# Swaps in a minibinder against a HIT family protein

The target was a HIT family protein from Actinomycetes.

Target sequence: MSERPGAQPFDLQEYEQQARGGPCFVCAFLAGDPAYRHETVYEDEHHVAFFDRFPTLPGKLLAAPKPHIEHAVRDLDEAAYTRLMLFVRTVALAMEDVFKPERTYLLSLGSQQGNTHLHWHIAGLPPGVPYRRQQYHALMAENGVLPTPPEETAALATRLRQAINTRLQPET

Starting minibinder: SYLTEEQQEIVEKLRARGSALAAAAAQYLKFARLFADDEEEFEELFKKILKHFIEEAKEEGEEEVLEILR

Predicted starting complex, target first:
């Protein structure tokens, strides 16, 4: 049953087959595989941030370590965890500058059966969304994916890169 | 289209304005119907998004955006 009228339906079975049977989507993306292309918004020595291919909220981003690391807590020592979370914070603040959400959701999920590469979801909840459509409902691709044409994604990525660059400047 | 002609005009004017605030407003208004169960809830959501961005436009001094949203 459709959970959000006008959203693109999400084929969970097809997604599961690709996630469990295909290469790591983050590693393939970083290697330049065109089947795993994402719009990058920020990258530093250890991390990359990019648009989710299946966004459920406007401006939904993913942030991941470049090496294939799987568990969000136990696979990172204190320094690596701190670096990743500060990277996430920078990206999230820039997302807030651009999208002005009512609330920012941060989640690290994944599964040992597929999508094992650690990634943080950074998602902005629009103002005024009814309570029952917030939280998990707003984040589940099974409830519908937002149709965002590639040229709109590229334009949003440019604005996000500018916002991140501004935040990285000491006094500009 | 699930937007009225008036609502669609607001979205198009925001997209044409092209500032960061206008782009954010246009995105949320464009997708508002997707977050509502029925027409009444959609109209309430659309108004709440407008109200939010009217306040942001006043705070940022974005007079063109404010004119579009009022």
């Amino acid at each position: 049953m459709s959970e959000r009228p006008g959203a693109q339906p999400f084929d969970l079975q097809e997604y599961e087959q690709q996630a469990r049977g295909g290469p790591c989507f983050v590693c393939a993306f970083l290697a330049g595989d065109p089947a795993y292309r994402h719009e990058t918004v920020y990258e530093d020595e250890h991390h990359v941030a990019f648009f989710d291919r299946f966004p459920t909220l406007p401006g939904k981003l993913l942030a991941a370590p470049k090496p294939h690391i799987e568990h969000a807590v136990r696979d990172l020592d204190e320094a690596a965890y701190t670096r990743l979370m500060l990277f996430v914070r920078t990206v999230a603040l820039a997302m807030e500058d651009v999208f002005k959400p009512e609330r920012t959701y941060l989640l690290s999920l994944g599964s040992q059966q597929g999508n094992t590469h650690l990634h943080w979801h950074i998602a902005g909840l629009p103002p005024g969304v009814p309570y029952r459509r917030q939280q998990y409902h707003a984040l589940m691709a099974e409830n519908g994916v937002l149709p965002t044409p590639p040229e709109e994604t590229a334009a949003l990525a440019t604005r996000l890169r500018q916002a991140i660059n501004t935040r990285l400047q000491p006094e500009t | 289209s699930y937007l009225t002609e008036e609502q669609q005009e607001i979205v198009e004017k925001l997209r044409a304005r092209g500032s960061a605030l206008a782009a954010a407003a246009a995105q949320y208004l464009k997708f508002a119907r997707l977050f509502a169960d029925d027409e009444e809830e959609f109209e309430e959501l659309f108004k709440k998004i407008l109200k939010h961005f009217i306040e942001e436009a006043k705070e940022e001094g974005e007079e063109e955006v404010l004119e579009i949203l009022r």

All structures and binding changes described here were computed predictions, not experimental observations.

## Design 1: A36E, D37A, E41Q

A36E and D37A shifted a negative charge along the binder's loop between helices 2 and 3, while E41Q removed one from helix 3. The starting binder had no reliable placement on the target, so the old residues had no assignable partners. This design scored below the start, which remained the template, meaning the best design so far. Its own placement was also uncertain, leaving the loss unexplained.

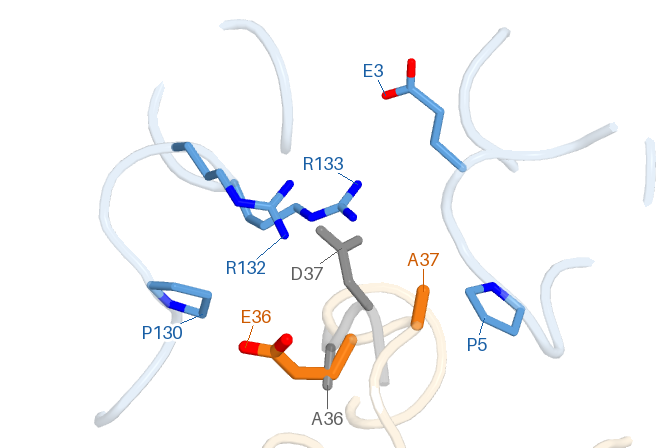
D37A and A36E with target P5, R132 and R133; old side chains are gray, new ones orange and target residues blue. The close-ups each come from a single predicted structure, whose polar contacts are dashed; the discussion ignores those that don't recur across predictions.

## Design 2: I49V

I49V trimmed a carbon from a helix 3 residue with no established target contacts. The swap was predicted to be damaging. No dependable binding mode emerged, although valine's smaller size and weaker preference for helices might have loosened the binder's own fold.

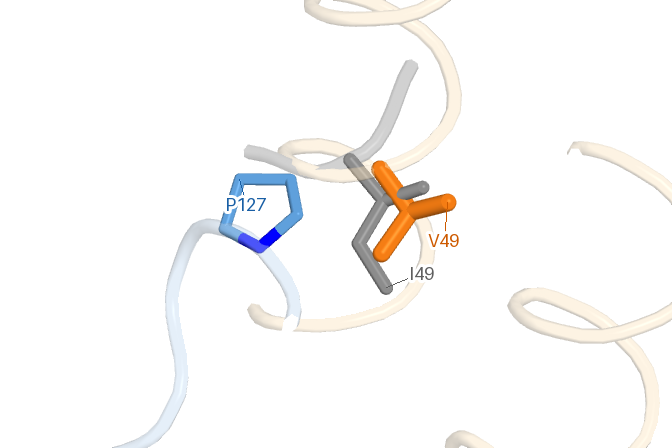
I49V shown with target P127.

## Design 3: A20L, A36S, F53Y

A20L added bulk to helix 2, while A36S in the loop and F53Y in helix 3 each added a hydroxyl. What the original residues touched was unknown. The result was a poorer predicted binder than the template, and its position was too doubtful to suggest which swap mattered.

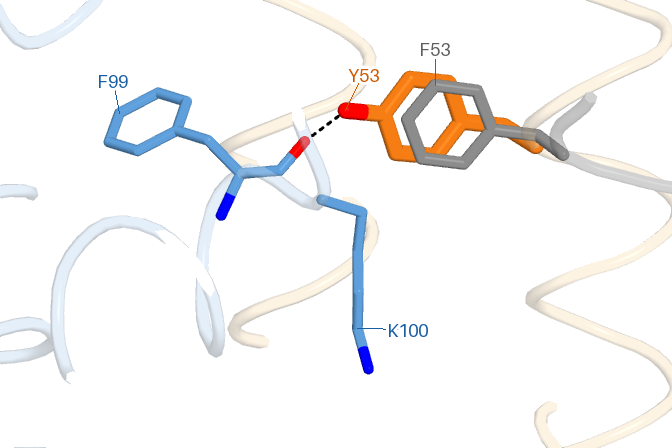
F53Y shown with target F99 and K100.

## Design 4: F31D, A36R, E60I

F31D exchanged a helix 2 aromatic for an acid, A36R put a positive charge in the loop, and E60I made a helix 3 site hydrophobic. None had known partners beforehand. The design came out behind in the prediction, again without a settled placement. Aspartate is a poor helix former, which may have contributed, but its effect was not isolated.

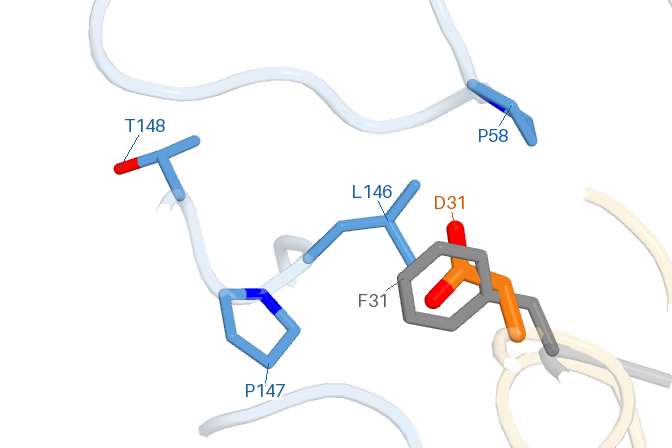
F31D shown with target P58, L146, P147 and T148.

## Design 5: Q27Y

Q27Y replaced a flexible amide in helix 2, whose contacts were undefined, with an aromatic ring. The swap was predicted to be tolerated, with about the same outcome as the template, and was not kept. The extra ring did not give the binder a well-defined site.

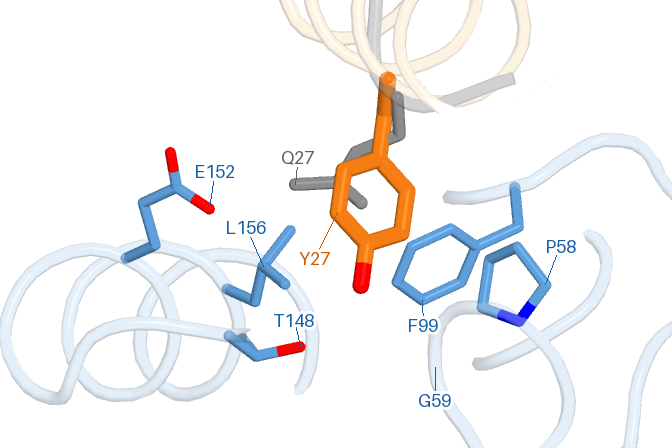
Q27Y shown with target P58, F99, E152 and L156.

## Design 6: Y28W

Y28W enlarged a helix 2 aromatic that had no assigned partners. This was predicted to diminish binding. Tryptophan may have been too bulky here, though the modelled complex was too uncertain to show that.

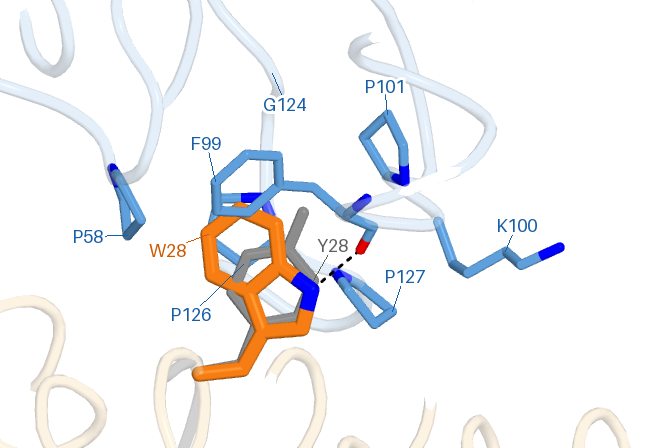
Y28W shown with target P58, F99, P126 and P127.

## Design 7: L21M, E41D, H52E

L21M made a helix 2 side chain more flexible. In helix 3, E41D shortened an acid and H52E introduced another. The earlier contacts of all three were unresolved. The combination scored below the template and offered no trustworthy interface to explain why.

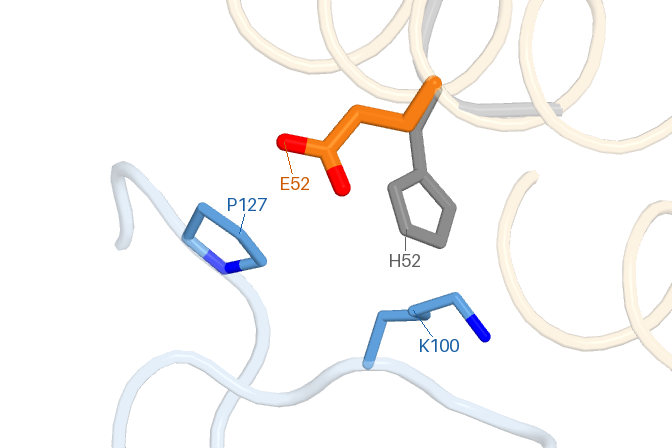
H52E with target K100 and P127, the old binder overlaid on the new pose.

## Design 8: L34N, A36V, H52K

L34N made the end of helix 2 more polar, A36V added branching in the loop, and H52K placed a long, positive side chain on helix 3. The old residues had no defined target neighbors. Together the swaps were predicted to be damaging, and with the docking still ambiguous, the cause stayed open.

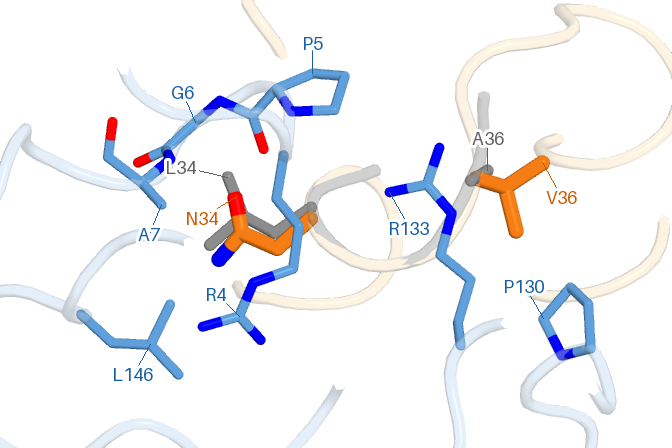
L34N and A36V shown with target P5, A7, R133 and L146.

## Design 9: A24V

A24V slightly enlarged a hydrophobic residue in the middle of helix 2, where alanine had no established contact. The design came out about level in the prediction, so the template kept alanine. Valine alone did not settle the binder onto the target.

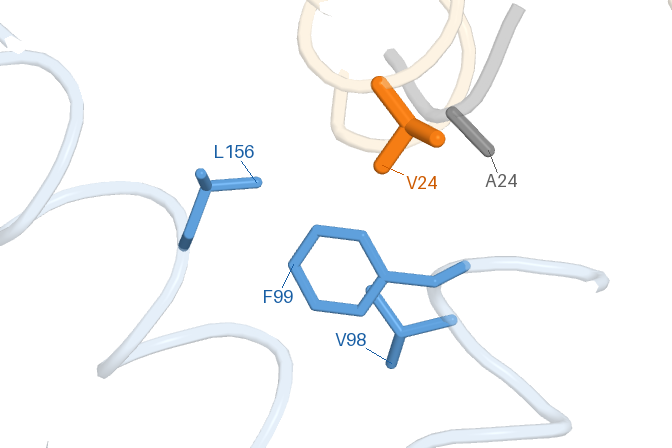
A24V shown with target V98, F99 and L156.

## Design 10: L34M, D37E, H52M

L34M and H52M put methionines into helices 2 and 3, and D37E lengthened a loop acid, all at sites without known partners. This was a poorer predicted binder than the template. No reliable contacts appeared that could account for the drop.

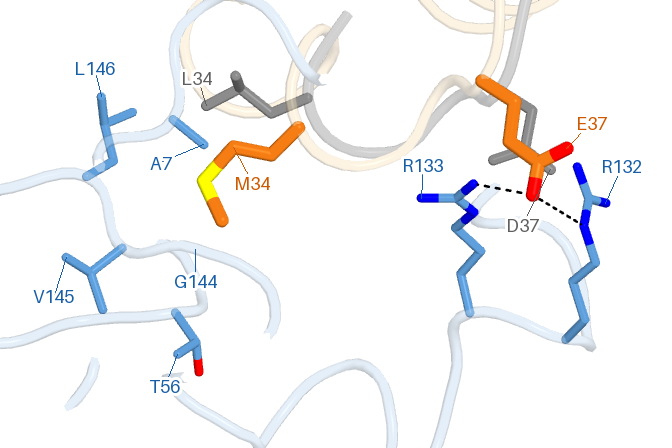
L34M and D37E shown with target A7, T56, R132 and R133.

## Design 11: A20Y, Y28F, L34S

All three swaps lay in helix 2, whose contacts in the template were still undetermined. A20Y added a ring, Y28F removed a hydroxyl, and L34S introduced a small polar side chain. Predicted binding was essentially unchanged, and the swaps were not carried forward.

The model did, however, place this binder with confidence. Y20 lay against target D97, V98 and R159, and F28 nestled among target P58, F99, P101, P126 and P127. S34 touched target R4 and hydrogen-bonded to the backbone of target P5 and A7. A defined interface was evidently not enough to improve the prediction.

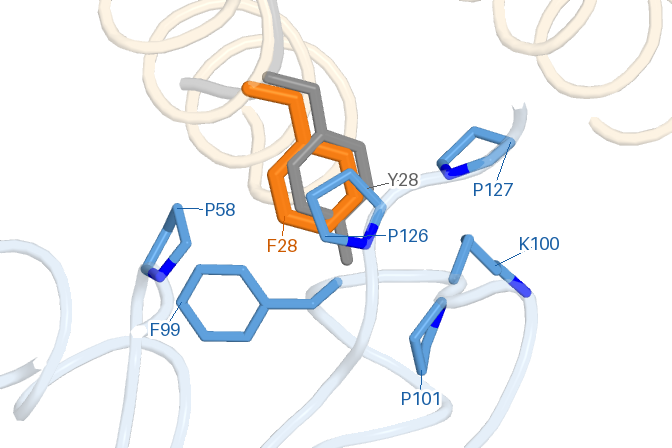
Y28F shown with target P58, F99, P101, P126 and P127.

## Design 12: A23L, F31M, L34K

Along helix 2, A23L added hydrophobic bulk, F31M traded a rigid ring for a flexible chain, and L34K introduced an amine. None of the old residues had dependable contacts. The design scored far above the starting binder and became the template.

L23 now rested against target E152 and L156, while M31 fitted among target T56, L57, P58 and L146. K34 ran past target A7 and N143 and hydrogen-bonded to the backbone of target T56, A138 and G144. Lysine's long reach and hydrogen-bond donors suit a cluster of backbone carbonyls, so it plausibly fixed the helix in place while leucine and methionine covered nonpolar surface. Since the swaps arrived together, none could be credited alone.

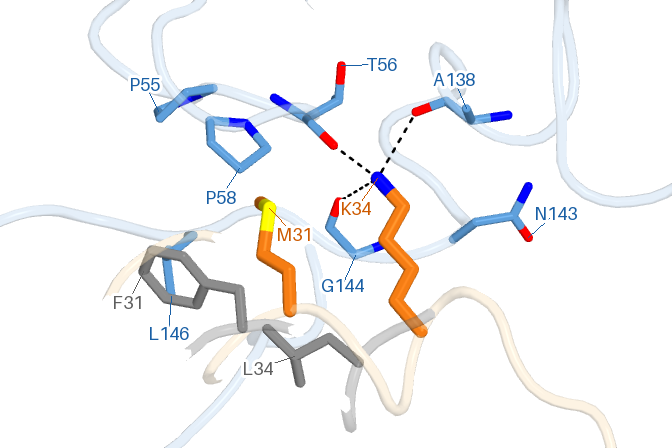
L34K and F31M shown with target T56, P58, A138, G144 and L146.

## Design 13: H52Q

In the new template, H52 on helix 3 hydrogen-bonded to the backbone of target K100 and leaned against target K100 and P127. H52Q replaced its ring with an amide. The swap was predicted to diminish binding sharply.

Q52 kept only the contact with target P127. Binder L21 and F53 also lost touch with target K100, and binder Q27 shifted from target L146 to L156. A new hydrogen bond from the binder's G18 backbone to target R159, and a contact between binder L23 and target A155, did not compensate. Glutamine can donate hydrogen bonds too, so histidine's shape and rigidity probably mattered.

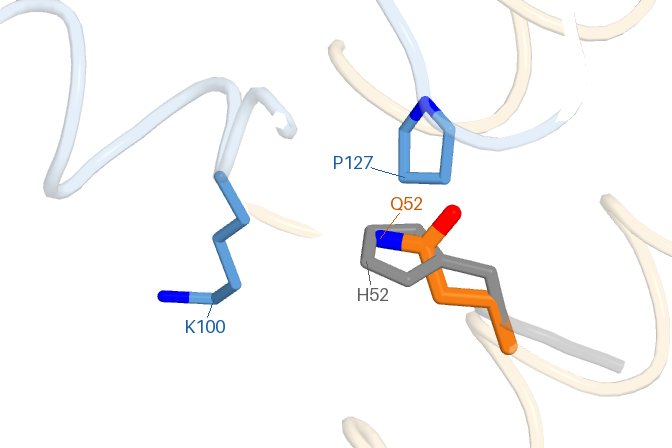
H52Q shown with target K100 and P127.

## Design 14: H52E

H52E put an acid in place of the same histidine, which bridged target K100 and P127. The design came out far behind in the prediction.

E52 reached only target P127, and binder L21 and F53 again parted from target K100. An acid near a lysine might look attractive, but no salt bridge formed from E52. Histidine had engaged that lysine's backbone, probably as a donor to the carbonyl, a role that charged glutamate cannot fill.

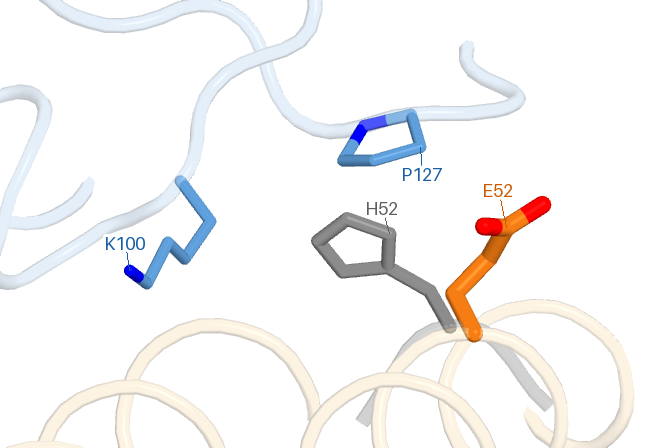
H52E shown with target K100 and P127.

## Design 15: R15K

R15 in helix 1 formed salt bridges with target E3 and E152. R15K kept the charge on a shorter side chain. The result was a poorer predicted binder, so arginine stayed.

K15 held on to target E152 but not E3. Binder L23 also lost target E152, and H52 no longer nestled against target K100. In exchange, binder K30 paired with target E152, L23 met target A155, and the G18 backbone bonded to target R159. Arginine's broader charged group may have suited this acidic region better, though the scattered changes left the cause uncertain.

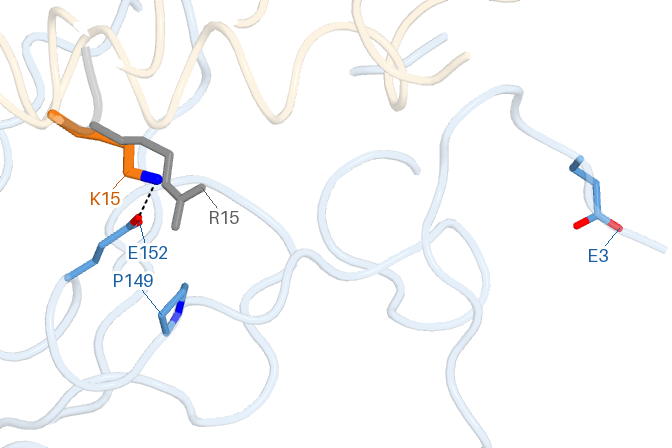
R15K shown with target E3, P149 and E152.

## Design 16: A24V

A24V was tried again, now in a template where this helix 2 alanine touched target F99. The swap was predicted to be advantageous and was carried forward.

V24 reached target V98 as well as F99, although binder Y28 lost its packing against target F99 and binder F53 drew away from target K100. The added methyl groups likely filled hydrophobic space beside the target helix. The same swap had been neutral in design 9, suggesting that it paid off only once helix 2 was properly seated.

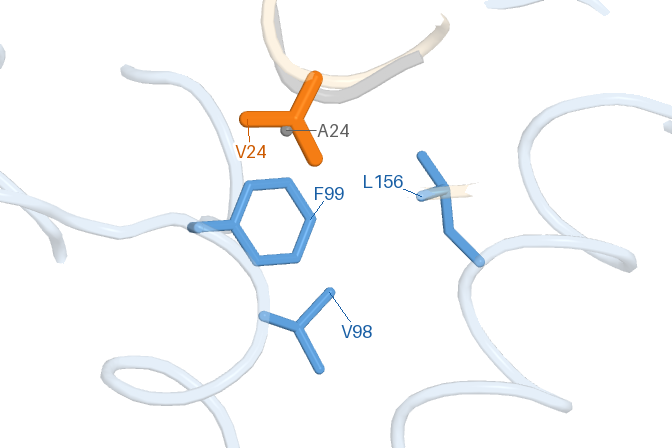
A24V shown with target V98, F99 and L156.

## Design 17: L3F, Y28H, F35L

L3F enlarged a residue in the binder's N-terminal loop that had no persistent target contact. Y28H shrank a helix 2 ring that touched target P58, P126 and P127 and hydrogen-bonded to the target's F99 backbone. F35L removed a ring at the end of that helix, next to target L57, V129, R133 and A138. The combination was predicted to boost binding and became the template.

F3 met target P5, a typical pairing of an aromatic ring with proline. H28 gave up target P127 but retained the other contacts, including the hydrogen bond. L35 exchanged target R133 for P126. Elsewhere, binder K34, L45 and F53 gained packing with target G144, V129 and K100 respectively, while M31 lost target L57. The smaller side chains may have let the helices settle closer, but the individual contributions were not separated.

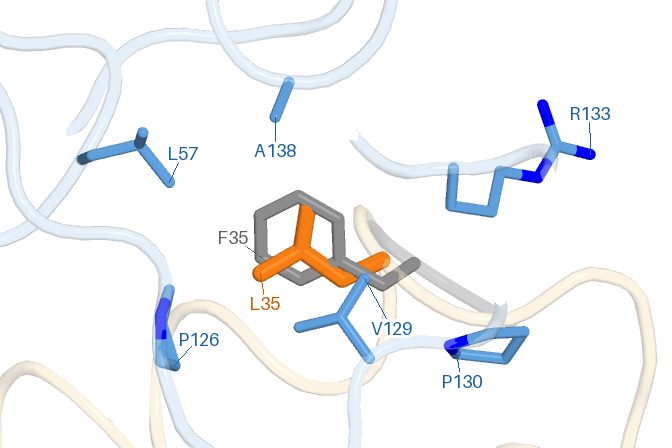
F35L shown with target L57, P126, V129, R133 and A138.

## What this target wants from a binder

Design 17 was the best overall and a far better predicted binder than the start. It carried L3F, A23L, A24V, Y28H, F31M, L34K and F35L.

Final sequence: SYFTEEQQEIVEKLRARGSALALVAAQHLKMARKLADDEEEFEELFKKILKHFIEEAKEEGEEEVLEILR

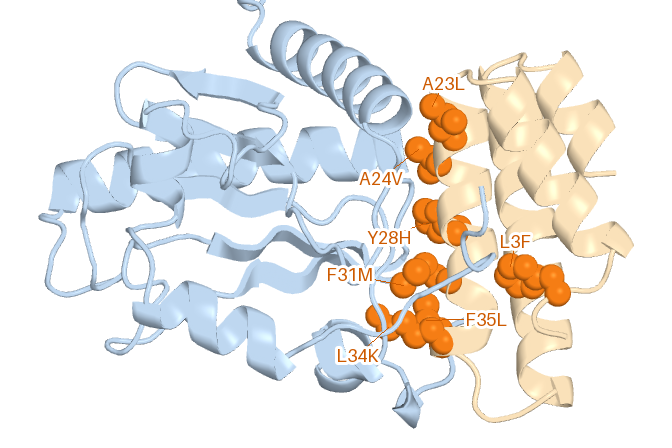
The whole final complex, with the target pale blue, the binder pale orange and side chains that differ from the start as orange spheres.

The predictions favored a helix 2 lined with medium-sized hydrophobic side chains: L23 against target L156, V24 against target V98 and F99, M31 against target P58 and L146, and L35 against target L57, P126 and V129. Of these, only valine was tested alone. An aromatic F3 extended the interface to target P5, also as part of a group of swaps.

They also favored side chains able to hydrogen-bond to exposed target backbone: H28 to target F99, K34 to target T56, A138 and G144, and H52 to target K100. Complementary charges bordered this core, with binder R15 pairing with target E152, D37 with target R132 and R133, E41 with target R132, and binder E56 and E60 with target K100.

The clearest thing to avoid was replacing binder H52, where both glutamine and glutamate were predicted to be very damaging. R15K was also unfavorable, as were Y28W and I49V in the starting binder, so even conservative swaps carried a predicted cost.